# Redesigning an antibody against toxin RelE2

The target is toxin RelE2 from Alphaproteobacteria: MITWSEAARDSFNGHLEYIVPRSPTGARKIVEAIMEAVDSLEETPFIGRPGRWVDTRELVVAKYPYIVAYRIAKNVVEILYVHHTRQQWPDAGDQLR

The starting antibody Fv, numbered sequentially along each chain: VH: EVQLQQSGPELVKPGASVKMSCKASGYTSKYYIMNWVKQSHGKSLEWIGRIIPRRGDTFYNQKFKGKATLTVDKSSRTAHMELRSLTSADSALYFCVRLEVYLYTLFAYWGQGTTVTVSS VL: DILLTQSPAILSVSPGERVSFSCRASQSVDSILHWYQQRTNGSPRLVIKYESKRASGIPSRFSGSGSGTDFTLSINSVESEDIADYYCQQTEDETPTFGGGTKLEIK

In silico complex, binder last:
């Protein structure tokens, strides 16, 4: 099972809000790439590397400058943040709740 | 469900300006883009432009630069379009169209349209 | 800008017949083409999204297909409530464009 935190939804929508008016096709490709990466975590939840936040993991999105931060608890994968590699990471406290 | 309510019909003289509004009701996400579309008497549809309410960024079809101005009043959650220097060619039905960012390319929610009639 | 050409301008069919609407793009559209229905005095309503996916609440008699430059909307058994104008739309680039529309009539 895969769930999305509020911070994950906000970060994802924030990226799209920038991309959509500038490149609708690029937005579609990025959404597809991110969702495919996220969906793969249901079958292979440990494929991501150990994350920079305590007890988290990171999955690099193929072809695009995005990293999905997530954690695993009792067969639940929680998406915590969608990071653009050219941006500064947020503080851990707000994202891990 | 989101519903878009547009301002009523406008009958105006050539050379004047008109400003119309589009207000969302119901549950709304803050991540949306408001588009505007012109439908002429021959039923053709033309995209006018879009505004990102959270940022204020505007994007215009080159054909409508200088003709249309898009703004948002954040306090009332109301989008506006002003058309200036009206001619008979501006007589049309104008739609606001809300695009939810997570639906990235879909013009999902349309207002009922505002009719503008430019007559001498 | 990508020009969308719809044909024919008018389709006249009997109830229960199959009908197809054609939309041709002036250059390739990479999977971002949508179809709208507009009834008299109504607003456009999304019918088919992303070439082939029915929008929420759209009857199964509606289907879409195509890729590249050639796209088709089909109704496999026309009902009187389907009388409307139908438009294709591309959102491939930063300037969305619409086709000129096809009017569906019942004989």
């Amino acid at each position: 099972m895969i769930t999305w935190s509020e911070a994950a939804r906000d970060s994802f929508n924030g990226h799209l809000e920038y991309i959509v008016p500038r490149s609708p096709t690029g937005a579609r490709k990025i959404v597809e790439a991110i969702m495919e990466a996220v969906d793969s975590l249901e079958e292979t939840p440990f494929i991501g590397r150990p994350g920079r936040w305590v007890d988290t993991r990171e999955l690099v999105v193929a072809k695009y400058p995005y990293i999905v931060a997530y954690r695993i608890a009792k067969n639940v994968v929680e998406i915590l943040y969608v990071h653009h590699t050219r941006q500064q990471w947020p503080d851990a406290g707000d994202q891990l709740r | 469900e989101v519903q878009l309510q547009q301002s009523g019909p406008e009958l105006v003289k050539p050379g004047a300006s008109v400003k119309m509004s589009c207000k969302a009701s119901g549950y709304t996400s803050k991540y949306y883009i408001m588009n505007w579309v012109k439908q002429s008497h021959g039923k053709s549809l033309e995209w006018i432009g879009r505004i990102i309410p959270r940022r204020g960024d505007t994007f215009y079809n080159q054909k409508f630069k200088g003709k249309a101005t898009l703004t948002v009043d954040k306090s009332s959650r109301t989008a506006h379009m002003e058309l200036r220097s009206l001619t008979s060619a501006d007589s049309a039905l104008y739609f606001c169209v809300r695009l939810e960012v997570y639906l990235y390319t879909l013009f999902a929610y349309w207002g009922q349209g505002t009719t503008v009639t430019v007559s001498s | 800008d990508i020009l969308l050409t719809q044909s024919p301008a008018i389709l006249s069919v009997s109830p229960g017949e199959r009908v197809s609407f054609s939309c041709r793009a002036s250059q390739s559209v990479d999977s971002i083409l949508h179809w709208y229905q507009q009834r008299t005095n109504g607003s456009p309503r999304l019918v088919i999204k992303y070439e082939s996916k029915r929008a929420s609440g759209i009857p199964s008699r509606f289907s879409g297909s195509g890729s590249g430059t050639d796209f088709t909307l089909s109704i496999n058994s026309v009902e009187s409530e389907d009388i409307a104008d139908y438009y294709c739309q591309q959102t491939e680039d930063e300037t969305p464009t619409f086709g000129g529309g096809t009017k569906l009539e019942i004989k």

All structures and binding outcomes here are computed predictions, not measurements.

## 1. Heavy-chain Y104Q + light-chain I32L

Heavy-chain Tyr104, in CDR-H3, rests against the target's Arg28 and Val31, while light-chain Ile32, in CDR-L1, touches its Thr25 and Arg28. With both replaced, the design is less likely to bind, by the model, so the starting antibody remains the template. No reliable pose emerges. Glutamine gives up a broad aromatic face and leucine branches differently from isoleucine, so either could loosen the fit.

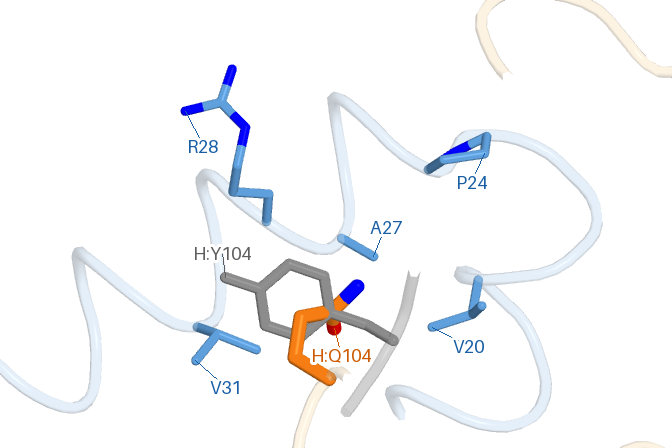
Heavy-chain Y104Q near target Pro24, Arg28 and Val31, with the old side chain in gray, the new one in orange and target residues in blue. Dashes in these pictures mark polar contacts in a single prediction; the text follows the consensus of the predictions, so the two can differ.

## 2. Light-chain S31R

Ser31 of CDR-L1 shares a backbone hydrogen bond with the target's Arg28. The model rates the arginine version far less likely to bind and cannot place it with confidence. A long, positive side chain may be unwelcome beside the target's own arginine.

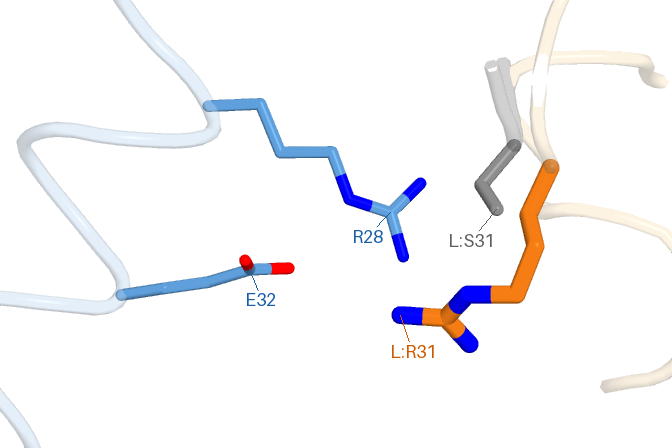
Light-chain S31R laid onto the template's pose, with target Arg28 and Glu32.

## 3. Light-chain Y50W

Tyr50 of CDR-L2 lies against the target's Arg28. Tryptophan here leaves the antibody less likely to bind, by the model, and its position is uncertain. Both rings can normally stack on arginine, so the contacts offer no clear explanation.

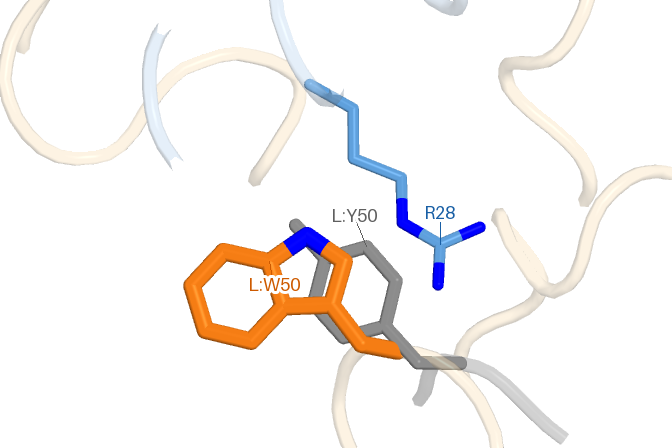
Light-chain Y50W beside target Arg28.

## 4. Heavy-chain Y32F + Y104L + light-chain P96S

Of these three residues, only heavy-chain Tyr104 keeps steady contact with the target, at Arg28 and Val31. The design is predicted to be far less likely to bind, and no dependable complex forms. Leucine may be a poor substitute for the ring, though the other mutations could also disturb the loops' shape.

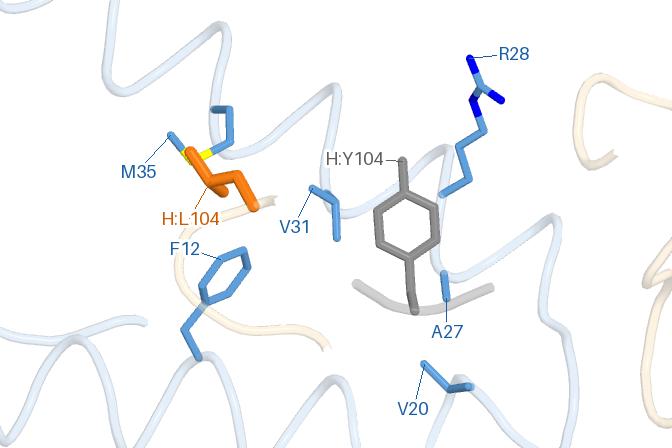
Heavy-chain Y104L laid onto the template's pose, near target Phe12, Arg28, Val31 and Met35.

## 5. Heavy-chain Y31K

Tyr31 in CDR-H1 covers Asp10 and Asn13 on a target helix. By the model, lysine makes the antibody far less likely to bind, with no trustworthy pose. Although lysine could pair with the aspartate, a flexible charged chain probably cannot replace the ring's flat surface.

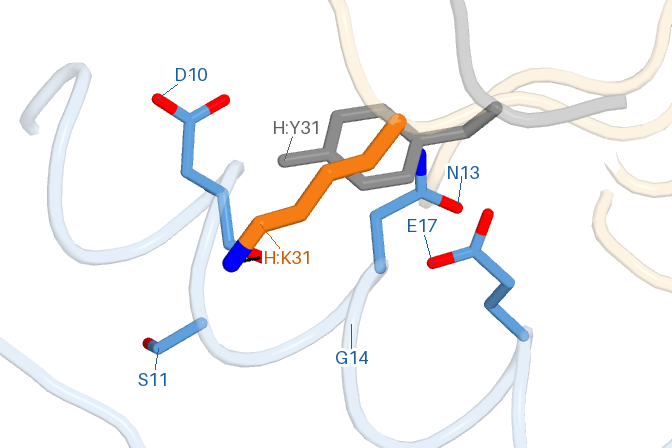
Heavy-chain Y31K near target Asp10, Asn13, Gly14 and Glu17.

## 6. Heavy-chain R55N + Y104L

Arg55 in CDR-H2 touches the target's Glu17, and heavy-chain Tyr104 meets its Arg28 and Val31. This pair comes out less likely to bind in the model, which leaves the docking unresolved. Losing a positive charge near the glutamate and losing the ring are both plausible costs.

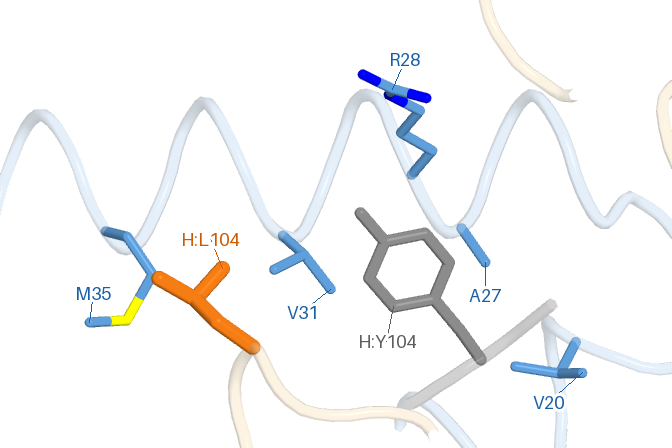
Heavy-chain Y104L laid onto the template's pose, with target Val20, Arg28, Val31 and Met35.

## 7. Heavy-chain R54N + L99D + light-chain Y50I

Heavy-chain Arg54 forms a salt bridge with the target's Glu17, heavy-chain Leu99 grazes its Val20, and light-chain Tyr50 leans on its Arg28. The model finds this design far less likely to bind and gives no credible arrangement. Asparagine cannot keep the salt bridge, and aspartate brings charge near a nonpolar residue, but the three effects cannot be separated.

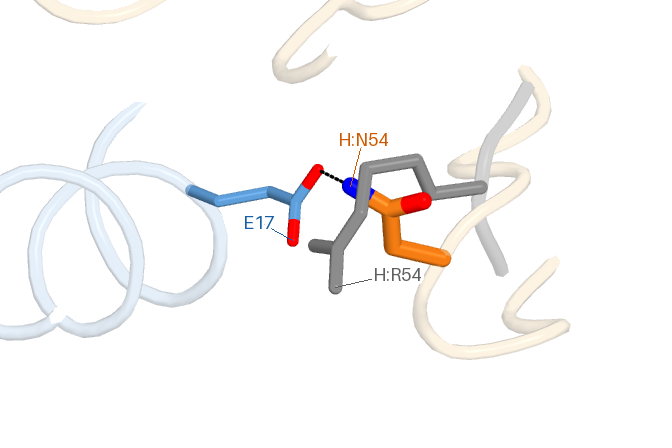
Heavy-chain R54N beside target Glu17.

## 8. Heavy-chain R55K + light-chain I32Y

Heavy-chain Arg55 sits against the target's Glu17, and light-chain Ile32 against its Thr25 and Arg28. The result is far less likely to bind, by the model, and its pose is unreliable. Lysine keeps the charge but offers fewer hydrogen bonds, while tyrosine may crowd the space that isoleucine fills.

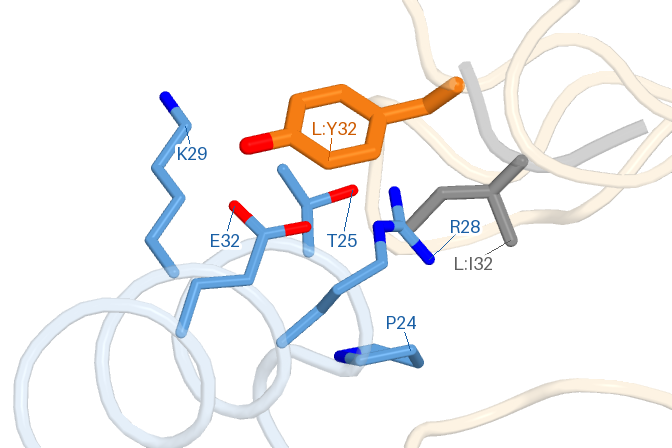
Light-chain I32Y near target Pro24, Thr25, Arg28 and Lys29.

## 9. Heavy-chain V101L + light-chain S31W + E92G

Heavy-chain Val101 contacts the target's Leu16 and Glu17. Light-chain Ser31 and Glu92 hydrogen-bond with its Arg28 and Thr25, respectively. The prediction is a design less likely to bind, without a settled pose, so the starting antibody is still the template. Tryptophan's bulk, glycine's flexibility or leucine's different branching could each contribute.

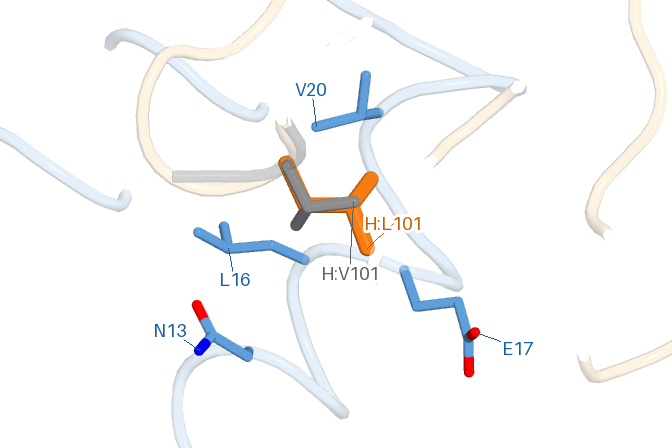
Heavy-chain V101L with target Asn13, Leu16, Glu17 and Val20.

## 10. Light-chain Y50D + T91S

Light-chain Tyr50 rests on the target's Arg28, while Thr91 in CDR-L3 only brushes its Pro24. By the model, the pair is more likely to bind, and it becomes the template.

Asp50 has no lasting target contact, and Ser91 still just skims Pro24. Nearby, light-chain Asp30 gains a salt bridge to target Arg28, while light-chain Ser31 loses its hydrogen bond there. The benefit may therefore be indirect, and neither mutation can be credited alone.

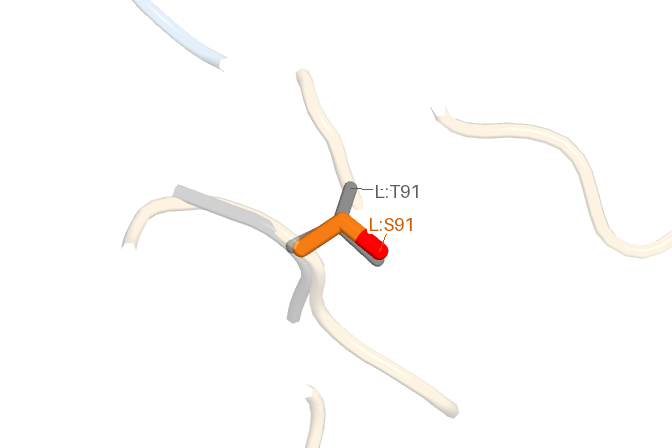
Light-chain T91S, with no target residue close enough to be drawn.

## 11. Heavy-chain V101I

In the new template, Val101 of CDR-H3 touches the target's Asn13, Leu16 and Glu17. Isoleucine leaves the design about as likely to bind, by the model, and is not kept. The longer side chain also reaches target Val20, but light-chain Asp30 loses its salt bridge to Arg28. The two changes may offset each other.

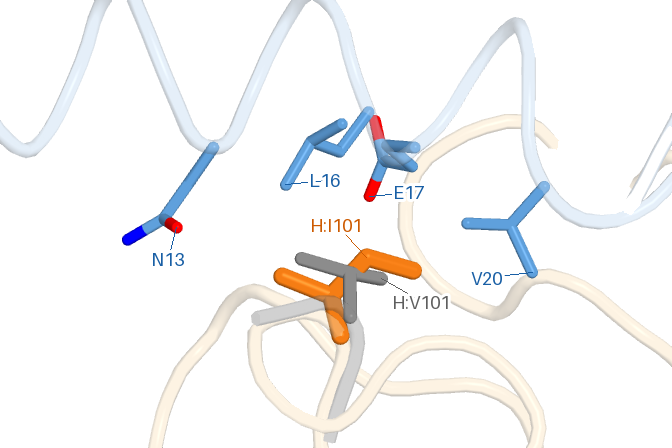
Heavy-chain V101I among target Asn13, Leu16, Glu17 and Val20.

## 12. Heavy-chain T105V + light-chain E92W

Heavy-chain Thr105 sits against the target's Pro24, and light-chain Glu92 hydrogen-bonds with its Thr25. The model judges this combination less likely to bind.

Val105 loses steady contact. Trp92 lies against target Thr25 and keeps the backbone hydrogen bond, but not glutamate's additional one. Heavy-chain Leu103 picks up the target's Trp4, Phe12 and Asn13, while other contacts with Glu17, Pro21 and Arg28 disappear. The losses apparently outweigh the gains.

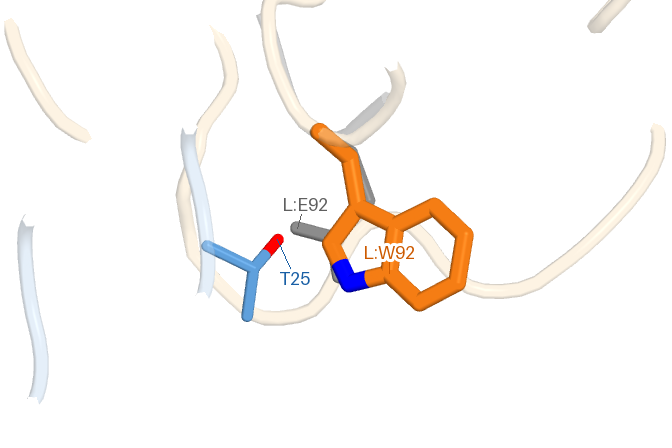
Light-chain E92W beside target Thr25.

## 13. Heavy-chain V101I + L103D + light-chain D50W

Heavy-chain Val101 meets the target's Asn13, Leu16 and Glu17, whereas heavy-chain Leu103 and light-chain Asp50 have no steady partners. The design is predicted to be about as likely to bind as the template, which stays.

Ile101 keeps valine's contacts, Asp103 forms a salt bridge with target Arg9, and Trp50 settles on target Arg28. Heavy-chain Tyr104 moves from Arg28 toward the target's Phe12 and Asn13. Heavy-chain Thr105 releases Pro24 and light-chain Asp30 loses its bridge to Arg28, so the rearrangement looks like an even trade.

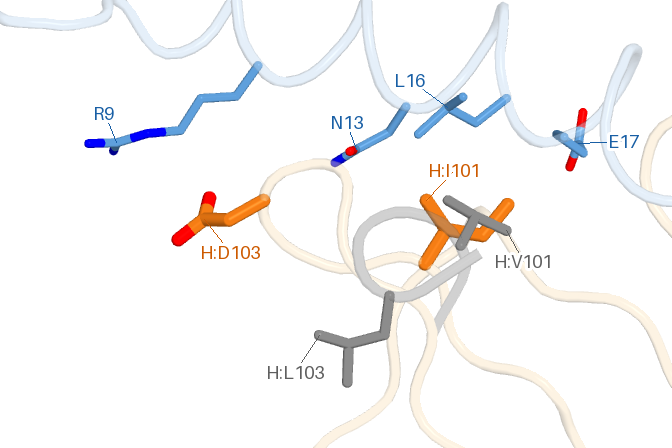
Heavy-chain V101I + L103D with target Arg9, Asn13, Leu16 and Glu17.

## 14. Heavy-chain Y31L

Heavy-chain Tyr31 spans the target's Asp10, Asn13 and Gly14 in this template. With leucine, the antibody is far less likely to bind, by the model, and cannot be placed reliably. Together with the lysine result, this suggests that the site needs tyrosine's flat ring, its hydroxyl or both. Glycine's lack of a side chain leaves room for a ring to lie close to the helix.

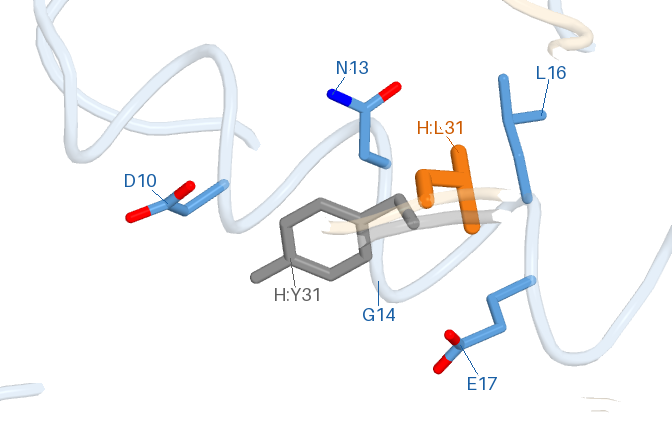
Heavy-chain Y31L laid onto the template's pose, near target Asp10, Asn13 and Gly14.

## 15. Heavy-chain L103D + Y104F + A108E

All three positions belong to CDR-H3, and only Tyr104 consistently touches the target, at Arg28 and Val31. The model rates the design more likely to bind, and all three mutations enter the template.

Asp103 pairs with the target's Arg9. Phe104 nestles against its Trp4, Arg9 and Phe12 and shares a backbone hydrogen bond with Asn13, while Glu108 makes no steady contact. Heavy-chain Leu106 gains target Val20, although heavy-chain Thr105 loses Pro24. At target Arg28, the light-chain Ser31 hydrogen bond returns in place of the Asp30 bridge.

A ring without a hydroxyl plausibly suits this largely aromatic patch. Still, design 13 shows a similar shift with tyrosine, so phenylalanine cannot take sole credit.

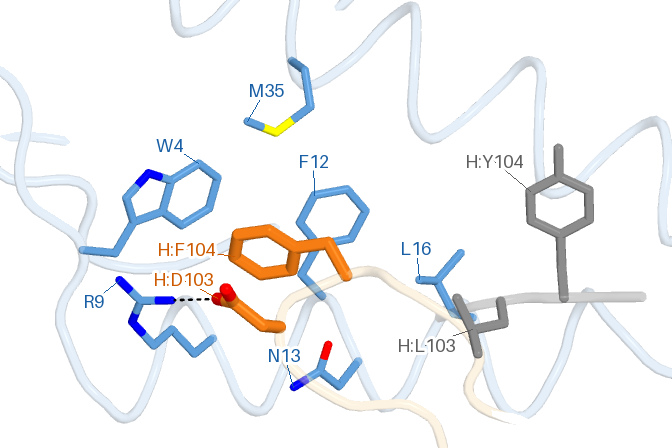
Heavy-chain Y104F + L103D, with the old binder laid onto the new pose, near target Trp4, Arg9, Phe12 and Asn13.

## 16. Heavy-chain F59V + light-chain D50W

Heavy-chain Phe59 contacts the target's Pro21 and Arg22, and light-chain Asp50 only grazes its Arg28. This design is more likely to bind, by the model, and takes over as the template.

Val59 drops out of contact, while Trp50 lies against target Arg28. Light-chain Glu94 now touches the target's Arg22, and light-chain Asp30 gains a backbone hydrogen bond with Thr25. In exchange, light-chain Ser91 leaves Pro24, and heavy-chain Arg50 loses a hydrogen bond to Pro21 and approaches the like-charged Arg22.

Tryptophan's broad face may help here. It fares worse in design 3, so any benefit probably depends on its surroundings, such as heavy-chain residue 104 having moved off Arg28.

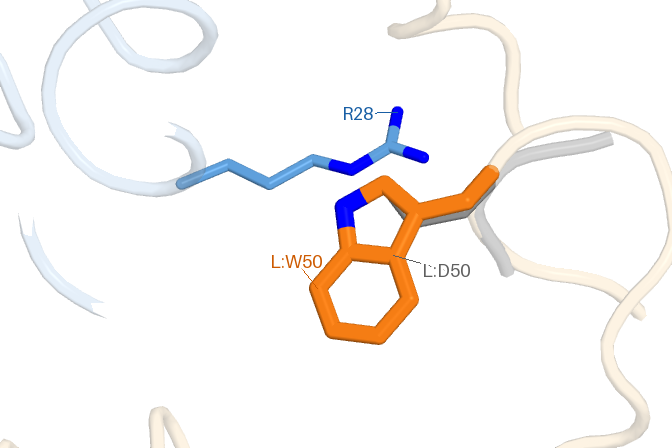
Light-chain D50W beside target Arg28.

## 17. Heavy-chain V101I

Heavy-chain Val101 now touches just Asn13 and Leu16 on the target. By the model, isoleucine makes the antibody more likely to bind, and it joins the template. It keeps both contacts and adds target Glu17. The same mutation is neutral in design 11, where valine already reaches Glu17, so the extra carbon probably fills a gap in the rearranged interface.

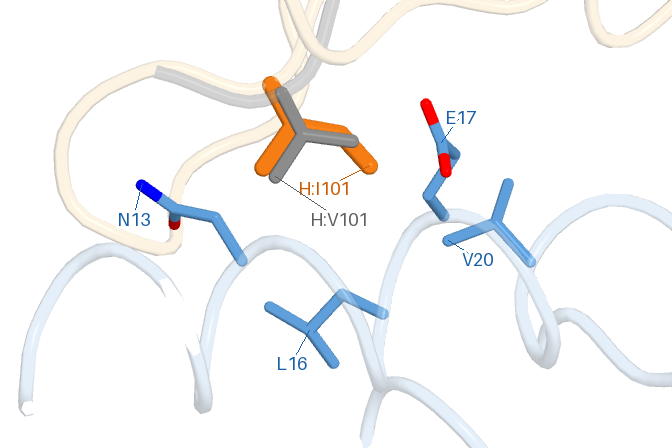
Heavy-chain V101I near target Asn13, Leu16, Glu17 and Val20.

## 18. Heavy-chain I101S

Heavy-chain Ile101 fits against the target's Asn13, Leu16 and Glu17. Serine makes the design far less likely to bind in the model, with no convincing pose, and is not kept. A small polar side chain probably leaves this stretch of helix poorly covered.

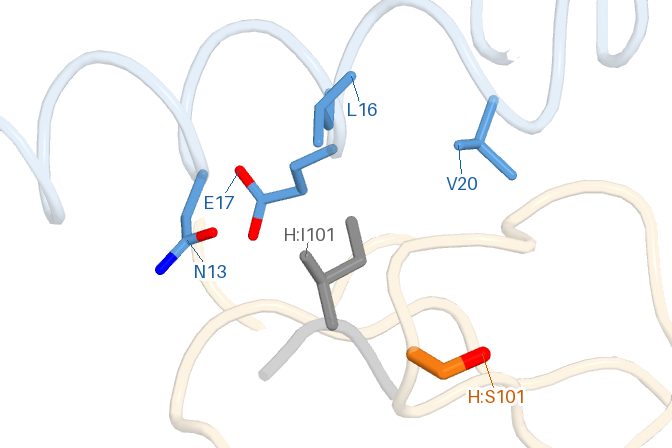
Heavy-chain I101S laid onto the template's pose, with target Asn13, Leu16, Glu17 and Val20.

## The resulting antibody

Design 17 is the best overall. By the model, it is far more likely to bind than the starting antibody, and its interface is predicted with confidence. It carries heavy-chain F59V + V101I + L103D + Y104F + A108E and light-chain Y50W + T91S.

Its sequence: VH: EVQLQQSGPELVKPGASVKMSCKASGYTSKYYIMNWVKQSHGKSLEWIGRIIPRRGDTVYNQKFKGKATLTVDKSSRTAHMELRSLTSADSALYFCVRLEIYDFTLFEYWGQGTTVTVSS VL: DILLTQSPAILSVSPGERVSFSCRASQSVDSILHWYQQRTNGSPRLVIKWESKRASGIPSRFSGSGSGTDFTLSINSVESEDIADYYCQQSEDETPTFGGGTKLEIK

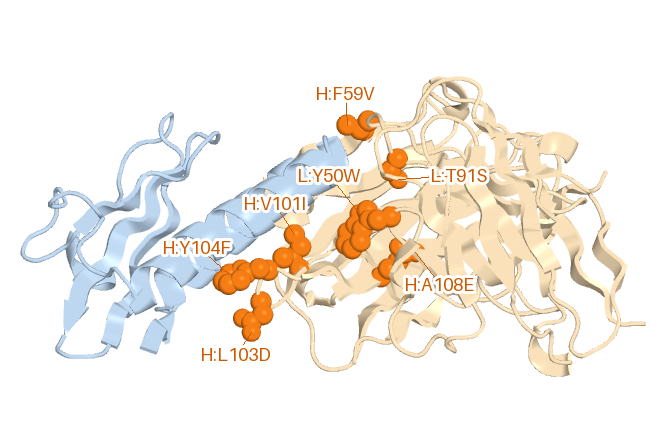
The whole final complex, with the target in pale blue, the antibody in pale orange and side chains that differ from the start as orange spheres.

## What RelE2 wants from a binder

The predictions favor close coverage of the target's helical surface. Single mutations give the clearest support for tyrosine at heavy-chain 31, which spans target Asp10, Asn13 and Gly14 and hydrogen-bonds to Asp10, and for a branched nonpolar residue at heavy-chain 101, against Leu16. Isoleucine is preferred there in the final setting.

Other preferences rest on combined mutations and modelled contacts. Heavy-chain 104 suits an aromatic ring against the target's Trp4, Phe12 and Met35. Heavy-chain Ile33, Ile52 and Leu106 cover target Val20 and Pro21, and light-chain Ile32 covers Pro24 and Thr25. Opposite charges meet where heavy-chain Arg54 and Arg55 hold target Glu17, Asp103 holds Arg9, and Asp57 holds Arg22. Light-chain Trp50 fits against target Arg28, though only the reworked background favors it.

The predictions argue against lysine or leucine at heavy-chain 31, serine at heavy-chain 101, and arginine at light-chain 31. More tentatively, they discourage removing the ring at heavy-chain 104 or the arginines facing target Glu17.